# Side-chain replacements in a minibinder against IMP3

The starting design was a 68-residue helical minibinder set against the U3 small nucleolar ribonucleoprotein protein IMP3 from Ecdysozoa, or possibly one domain of it. All structures and effects on binding here are a prediction model's presumably reasonable guesses, not measurements.

Target sequence: MVRKLKFHEKKLLKKVDFIAWEADNNLHEIKIMKKYHLKKREEYTLYNKISREIREVARKIKTLDQNDPFRTECSSKLLEKCYILGLIPTKWDLALVDKITASSFCRRRLPVMMVKTKMAENIKAATEFIEQGHVRIGPDLVKDPAFLVSRYLEDFITWVDTSAIRKHVLNYNDEVSLVFLLIVAKFR

Starting design: MSLREFLEKAREALERYERSGNPGYLEMAMWFLNELEAEMDDREVDDAGLEAEMKALRAVVKAKQKQQ

Backbone model:
Amino acid sequence: MVRKLKFHEKKLLKKVDFIAWEADNNLHEIKIMKKYHLKKREEYTLYNKISREIREVARKIKTLDQNDPFRTECSSKLLEKCYILGLIPTKWDLALVDKITASSFCRRRLPVMMVKTKMAENIKAATEFIEQGHVRIGPDLVKDPAFLVSRYLEDFITWVDTSAIRKHVLNYNDEVSLVFLLIVAKFR
Amino acid sequence: MSLREFLEKAREALERYERSGNPGYLEMAMWFLNELEAEMDDREVDDAGLEAEMKALRAVVKAKQKQQ
Repeated sequence: MVRKLKFHEKKLLKKVDFIAWEADNNLHEIKIMKKYHLKKREEYTLYNKISREIREVARKIKTLDQNDPFRTECSSKLLEKCYILGLIPTKWDLALVDKITASSFCRRRLPVMMVKTKMAENIKAATEFIEQGHVRIGPDLVKDPAFLVSRYLEDFITWVDTSAIRKHVLNYNDEVSLVFLLIVAKFR
Repeated sequence: MSLREFLEKAREALERYERSGNPGYLEMAMWFLNELEAEMDDREVDDAGLEAEMKALRAVVKAKQKQQ
């Protein structure tokens, strides 16, 4: 026989279930914010809203007549914009838009891109470098860690020439080369 | 996309609704109008003629949505 729960035990279990459900939703948001070092919850909420709006437009486009050139044009414009922003891997399949999430935007943030390209060891370090004014994208200095890097800008992320961080990176590369030369000299 | 292009796409969507009856085109027309308004706000554009055309078209689209 299953033990019958007392009234206060049923009330407590109901409260625990509600708390756990709310905590699970908050844990996902907190996990994403910690992973990508988002400073404000509003940043995550904005990315989530934009991702939802993009998916809704894609759904609307899918309801249009399949052979209509207007549908094809709208689909192509949406896909190209999402592709240029780096939110989808190719621009030929409207179904890829359904996979866009807040994390898709977070992966395009400048500090995350810097870690991906090995300009910084971690997102915290990259964020500090950006805020200190050591990073430029093409000719432009960027101090905003929330900057979203498009596919066109990926290859133009670089150090400001006069930054102390750039000098440190160059000295490290010179030290590795110098260590190699010292090893060779030692075996002479 | 130019601001006028958003308005033109909204008008094209409404025309296609009138030919096909597919309500998806009304939703697209409204979407283009909402993007036009947002873009005018973002660019701080003060074009009374464009705003008047946008409001007139929005009223027509909303009236047709009500008839659905």

The binder's helix 1 laid Glu12, Ala13 and Arg16 against target Phe70, while Lys9 and Arg16 formed salt bridges with target Glu73 and Asp68. Loop residue Asn22 hydrogen-bonded to target Thr63 and Asp65. From helix 2, Tyr25, Met28, Trp31 and Phe32 covered a largely nonpolar target patch comprising Val57, Ile61, Leu64, Phe70 and Cys74.

Each step made replacements in the template, meaning the best design so far, and was compared with it.

## Step 1: Glu5Asp/Tyr25Arg

Glu5Asp/Tyr25Arg was predicted to bind much more weakly, and the model found no reliable pose. Glu5 had no steady contact, but Tyr25 had lain against target Leu64 and Phe70 while hydrogen-bonding to Asp65 and Asp68. Arginine suits acidic neighbours, yet probably could not reproduce the ring's packing.

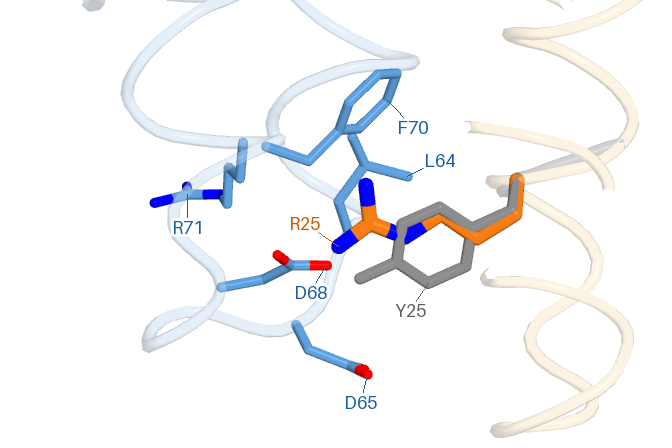
Tyr25Arg overlaid on the earlier pose, with the old side chain gray, the new one orange, and target residues including Leu64, Asp68 and Phe70 blue. Dashes in these pictures mark polar contacts in a single prediction; the description keeps to bonds found in a majority of the models.

## Step 2: Arg16His/Ser20Lys

Arg16His/Ser20Lys scored far below the template, with no dependable placement. Ser20, in helix 1, had only grazed target Asp65. Histidine is shorter than arginine and mostly uncharged, so it may have forfeited the salt bridge to target Asp68.

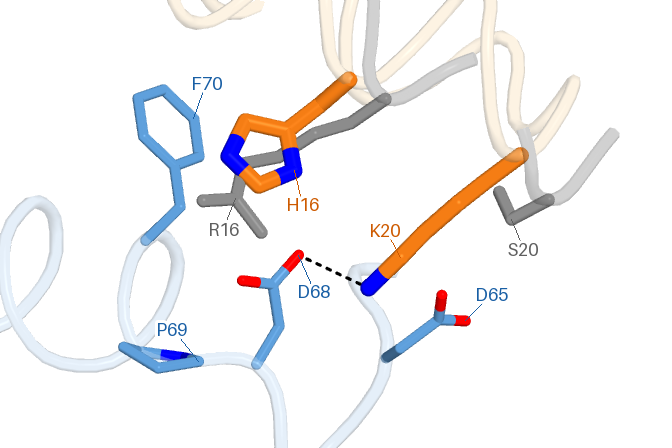
Arg16His/Ser20Lys near target Asp65, Asp68 and Phe70.

## Step 3: Glu12Ala/Arg16Leu

For Glu12Ala/Arg16Leu, the predicted effect was strongly negative, and the pose was uncertain. Both original side chains had rested on target Phe70. Alanine removed a negative charge near target Glu73, but offered less packing surface, and leucine could not pair with Asp68.

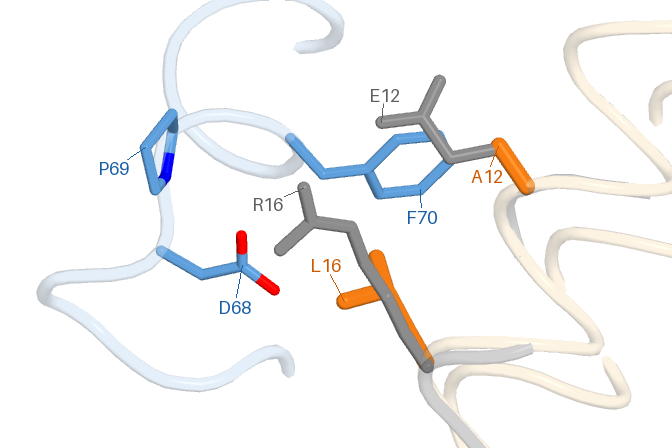
Glu12Ala/Arg16Leu overlaid on the earlier pose beside target Asp68 and Phe70.

## Step 4: Ala13Gly/Asn22His

Ala13Gly/Asn22His was predicted to diminish binding sharply, leaving no trustworthy pose. Glycine removed the methyl group touching target Phe70. Histidine's ring may have fitted poorly where Asn22 had hydrogen-bonded to the target's Thr63 backbone and Asp65.

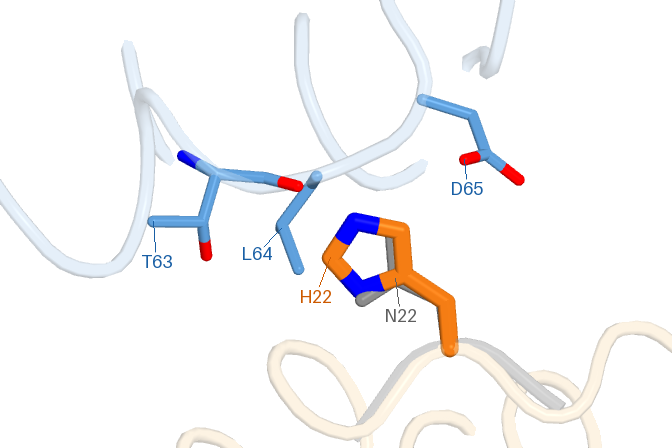
Asn22His overlaid on the earlier pose near target Thr63, Leu64 and Asp65.

## Step 5: Met1Phe/Arg16Ala

With Met1Phe/Arg16Ala, predicted binding was weaker. Met1 had touched target Lys77, whereas Phe1 found no steady partner. Ala16 hardly reached target Asp68, losing the salt bridge and the Phe70 contact. The binder shifted, bringing Met28 onto Phe70 but placing Lys9 near the like charge of target Lys77.

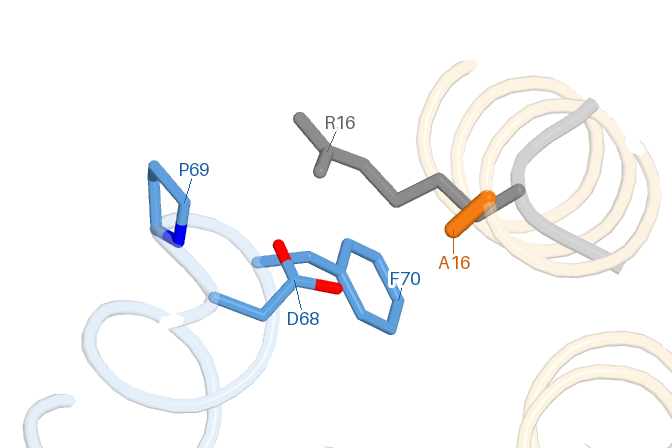
Arg16Ala beside target Asp68, Pro69 and Phe70.

## Step 6: Glu27Thr/Phe32Leu

Glu27Thr/Phe32Leu scored far below the template and could not be placed reliably. Glu27 had leaned on target Lys60, and Phe32 on Phe70 and Cys74. Both replacements were smaller, and threonine's branching is unfavourable in helices, but the pair left the cause unresolved.

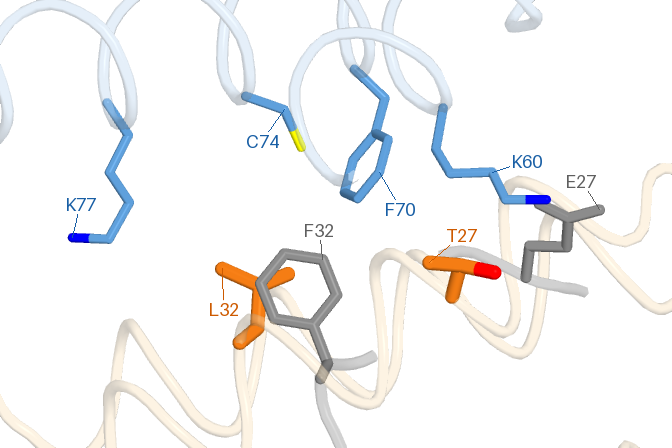
Glu27Thr/Phe32Leu near target Lys60, Phe70 and Cys74.

## Step 7: Lys9Glu/Glu27Tyr

The predicted effect of Lys9Glu/Glu27Tyr was heavily negative, with no convincing pose. Reversing the charge at position 9 plausibly turned attraction to target Glu73 into repulsion. Tyrosine's own effect beside target Lys60 could not be separated out.

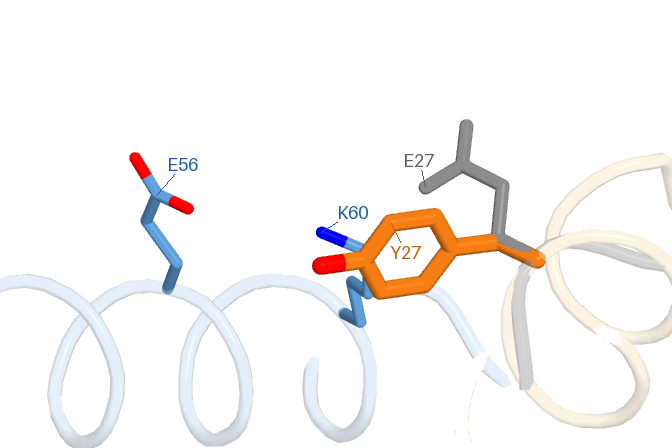
Glu27Tyr overlaid on the earlier pose beside target Glu56 and Lys60.

## Step 8: Ala13Gly/Met28Val

Ala13Gly/Met28Val was predicted to bind far more weakly, and its position was uncertain. Met28 had reached target Lys60, Ile61, Leu64 and Cys74. Short, branched valine probably could not fill that space, while glycine also trimmed the surface facing target Phe70.

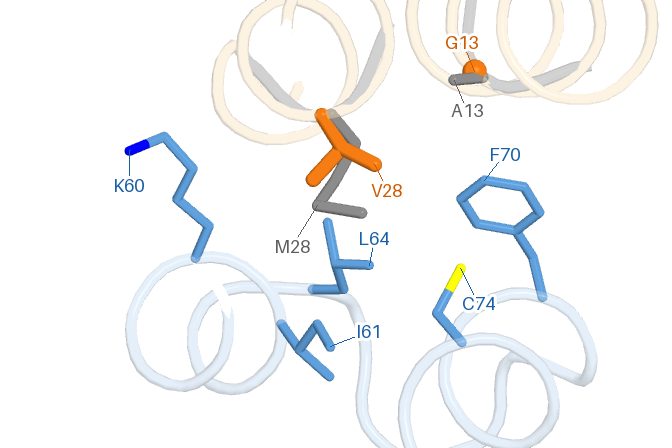
Ala13Gly/Met28Val overlaid on the earlier pose near target Ile61, Leu64, Phe70 and Cys74.

## Step 9: Glu12Lys/Trp31Arg

Predicted binding was much weaker with Glu12Lys/Trp31Arg, which lacked a dependable pose. Lys12 might have complemented target Glu73. Arg31, however, put a positive charge near target Lys60, where a broad ring had covered nonpolar Val57, a likely mismatch.

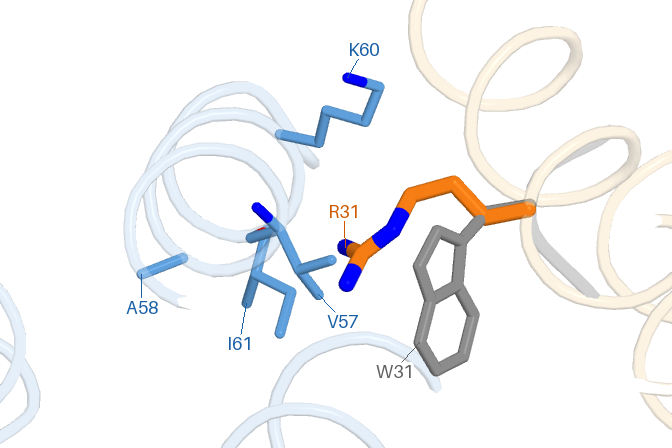
Trp31Arg overlaid on the earlier pose near target Val57, Lys60 and Ile61.

## Step 10: Arg16Lys/Asn22Gln

Arg16Lys/Asn22Gln scored far below the template, and no reliable pose emerged. Lysine kept the positive charge facing target Asp68, and glutamine kept the amide. Glutamine's extra length may nevertheless have misaligned the hydrogen bond to the target's Thr63 backbone.

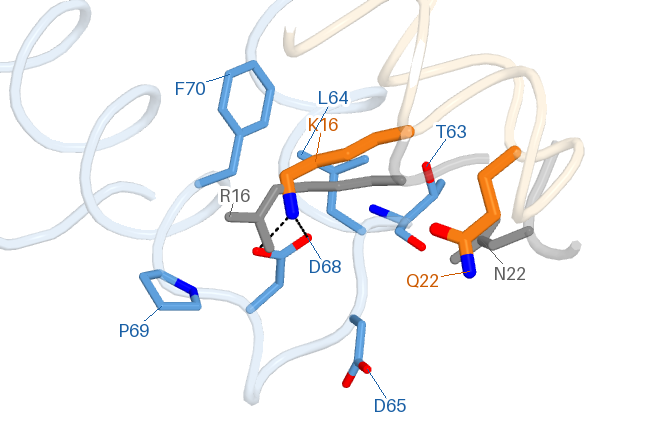
Arg16Lys/Asn22Gln near target Thr63, Asp65, Asp68 and Phe70.

## Step 11: Arg16Ser/Trp31Ile

Arg16Ser/Trp31Ile was predicted to diminish binding. In a shifted pose, Ser16 hydrogen-bonded to target Asp68, but the salt bridge and Phe70 packing were gone. Ile31 merely brushed target Val57 and Lys60, suggesting that it was too small to stand in for tryptophan.

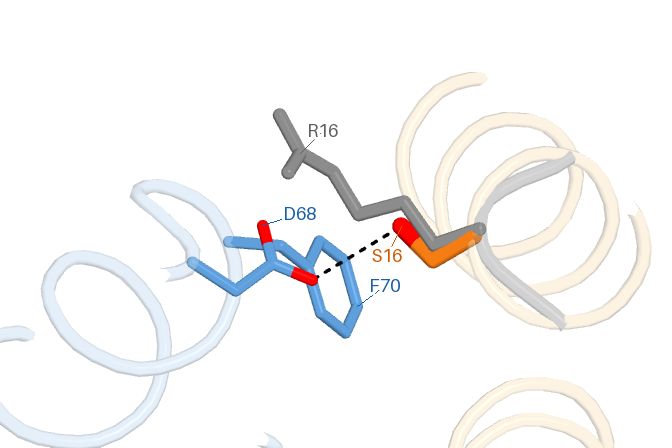
Arg16Ser beside target Asp68 and Phe70, with the old binder overlaid on the new pose.

## Step 12: Ala13His/Trp31Ile

Ala13His/Trp31Ile had a strongly negative predicted effect and no credible placement. Isoleucine again removed the ring over target Val57. Because the loss exceeded that in step 11, histidine may also have crowded target Phe70 where alanine had fitted.

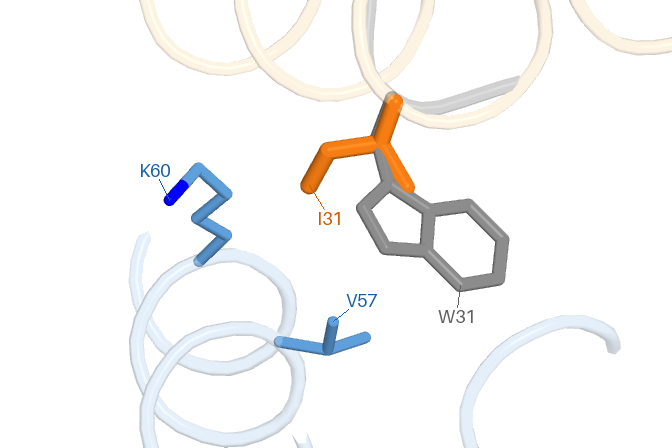
Trp31Ile overlaid on the earlier pose beside target Val57 and Lys60.

## Step 13: Ala13Gly/Phe32Leu

Ala13Gly/Phe32Leu was predicted to bind more tightly and became the template. Gly13 scarcely touched target Phe70, and Leu32 kept Phe70 but lost Cys74. Elsewhere, Lys9 gained packing on target Glu73, Met28 on Phe70 and Trp31 on Leu78, while Asn22 and Tyr25 gave up some contact with Asp65.

Shrinking both neighbours of Phe70 perhaps let the helices settle differently. Each replacement had appeared in a losing pair, so its effect evidently had to be judged alongside its partner.

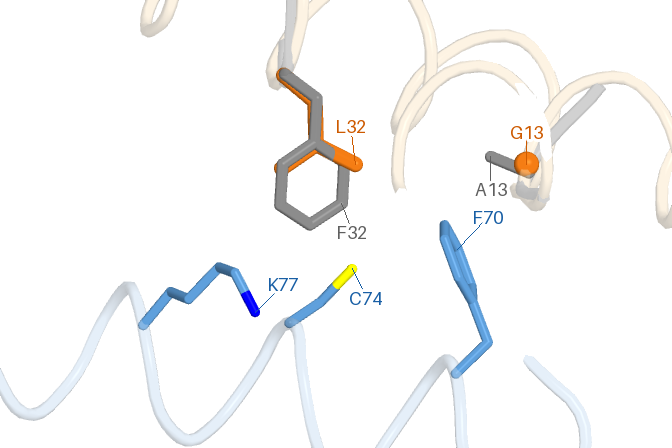
Ala13Gly/Phe32Leu near target Phe70, Cys74 and Lys77, with the old binder overlaid on the new pose.

## Step 14: Glu12Phe/Glu39Leu

Glu12Phe/Glu39Leu scored far below the new template. Phe12 still lay on target Phe70 and removed the like charge near Glu73, but Arg16 lost its Phe70 contact. Position 39, in helix 2, had no steady contact before or after. These changes did not explain so large a drop.

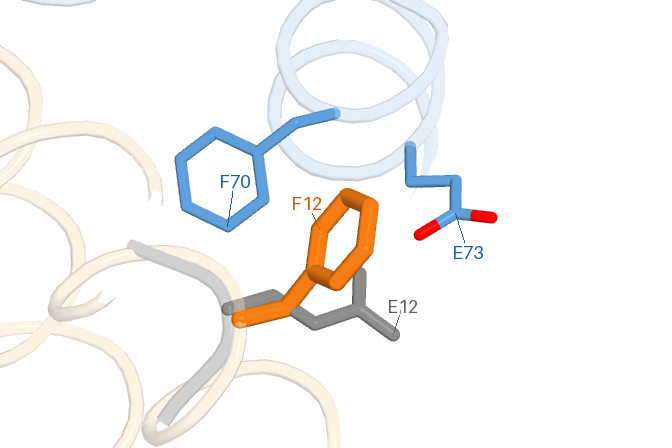
Glu12Phe beside target Phe70 and Glu73.

## Step 15: Arg16Lys/Glu27Ala

Arg16Lys/Glu27Ala was predicted to boost binding, and both replacements were carried forward. Lys16 preserved the Asp68 salt bridge and Phe70 packing. Ala27 still touched target Lys60 but lost the salt bridge that Glu27 had made in the template. Trp31 gained target Cys74, and Met28 left Lys60.

The contacts offered no clear reason for the gain. Lysine's acceptance here did, however, point toward Asn22Gln as the difficulty in step 10.

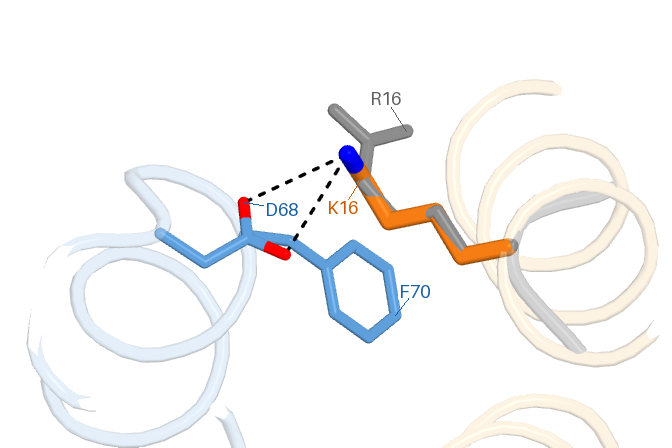
Arg16Lys beside target Asp68 and Phe70, with the old binder overlaid on the new pose.

## Step 16: Lys9Ile/Ala27Phe

With Lys9Ile/Ala27Phe, predicted binding was stronger, and the pair was kept. Ile9 traded the salt bridge for packing on target Phe70 as well as Glu73. Phe27 spread across target Glu56, Val57 and Lys60. Leu32 gained target Lys77, while Trp31 lost Cys74.

Broader nonpolar coverage was a plausible cause, though neither replacement was tested alone. The result also suggested that step 7 had suffered more from Glu9 than from a ring at position 27.

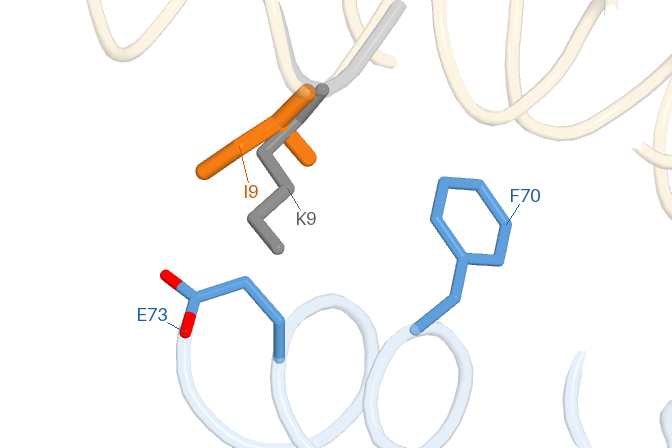
Lys9Ile beside target Phe70 and Glu73, with the old binder overlaid on the new pose.

## The final design

The best design carried Lys9Ile/Ala13Gly/Arg16Lys/Glu27Phe/Phe32Leu. It was predicted to bind far more tightly than the start, with a confidently modelled interface.

Final design: MSLREFLEIAREGLEKYERSGNPGYLFMAMWLLNELEAEMDDREVDDAGLEAEMKALRAVVKAKQKQQ

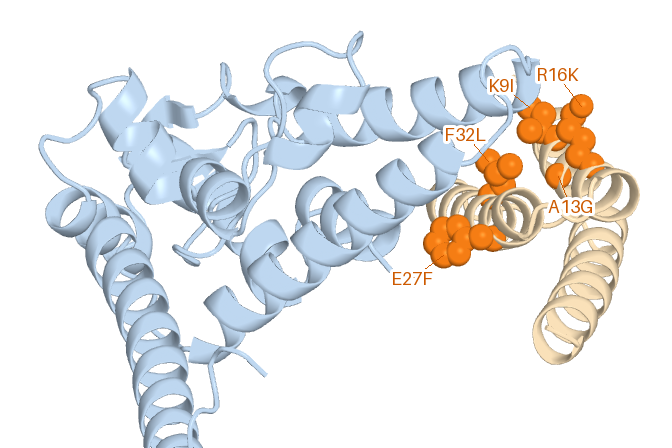
The final complex, with the target pale blue, the binder pale orange and side chains differing from the start as orange spheres.

## What this target wants from a binder

The predictions favoured nonpolar packing around target Phe70, supplied chiefly by binder Ile9, Tyr25, Met28 and Leu32, with Gly13 leaving room. Phe27, Met28 and Trp31 covered target Val57, and Trp31 also reached Lys77 and Leu78.

At the polar rim, they favoured a long positive side chain at position 16 for target Asp68, asparagine at 22 for the Thr63 backbone, and tyrosine at 25 to combine packing with hydrogen bonds. Binder Glu35 added a salt bridge to target Lys81, though it was never varied.

The predictions argued against a negative charge at 9, bulk at 13, a short or uncharged residue at 16, a larger one at 22, and giving up Tyr25, Met28 or Trp31. Every design that replaced Glu12 also scored lower. Since all replacements came in pairs, these preferences remained inferences.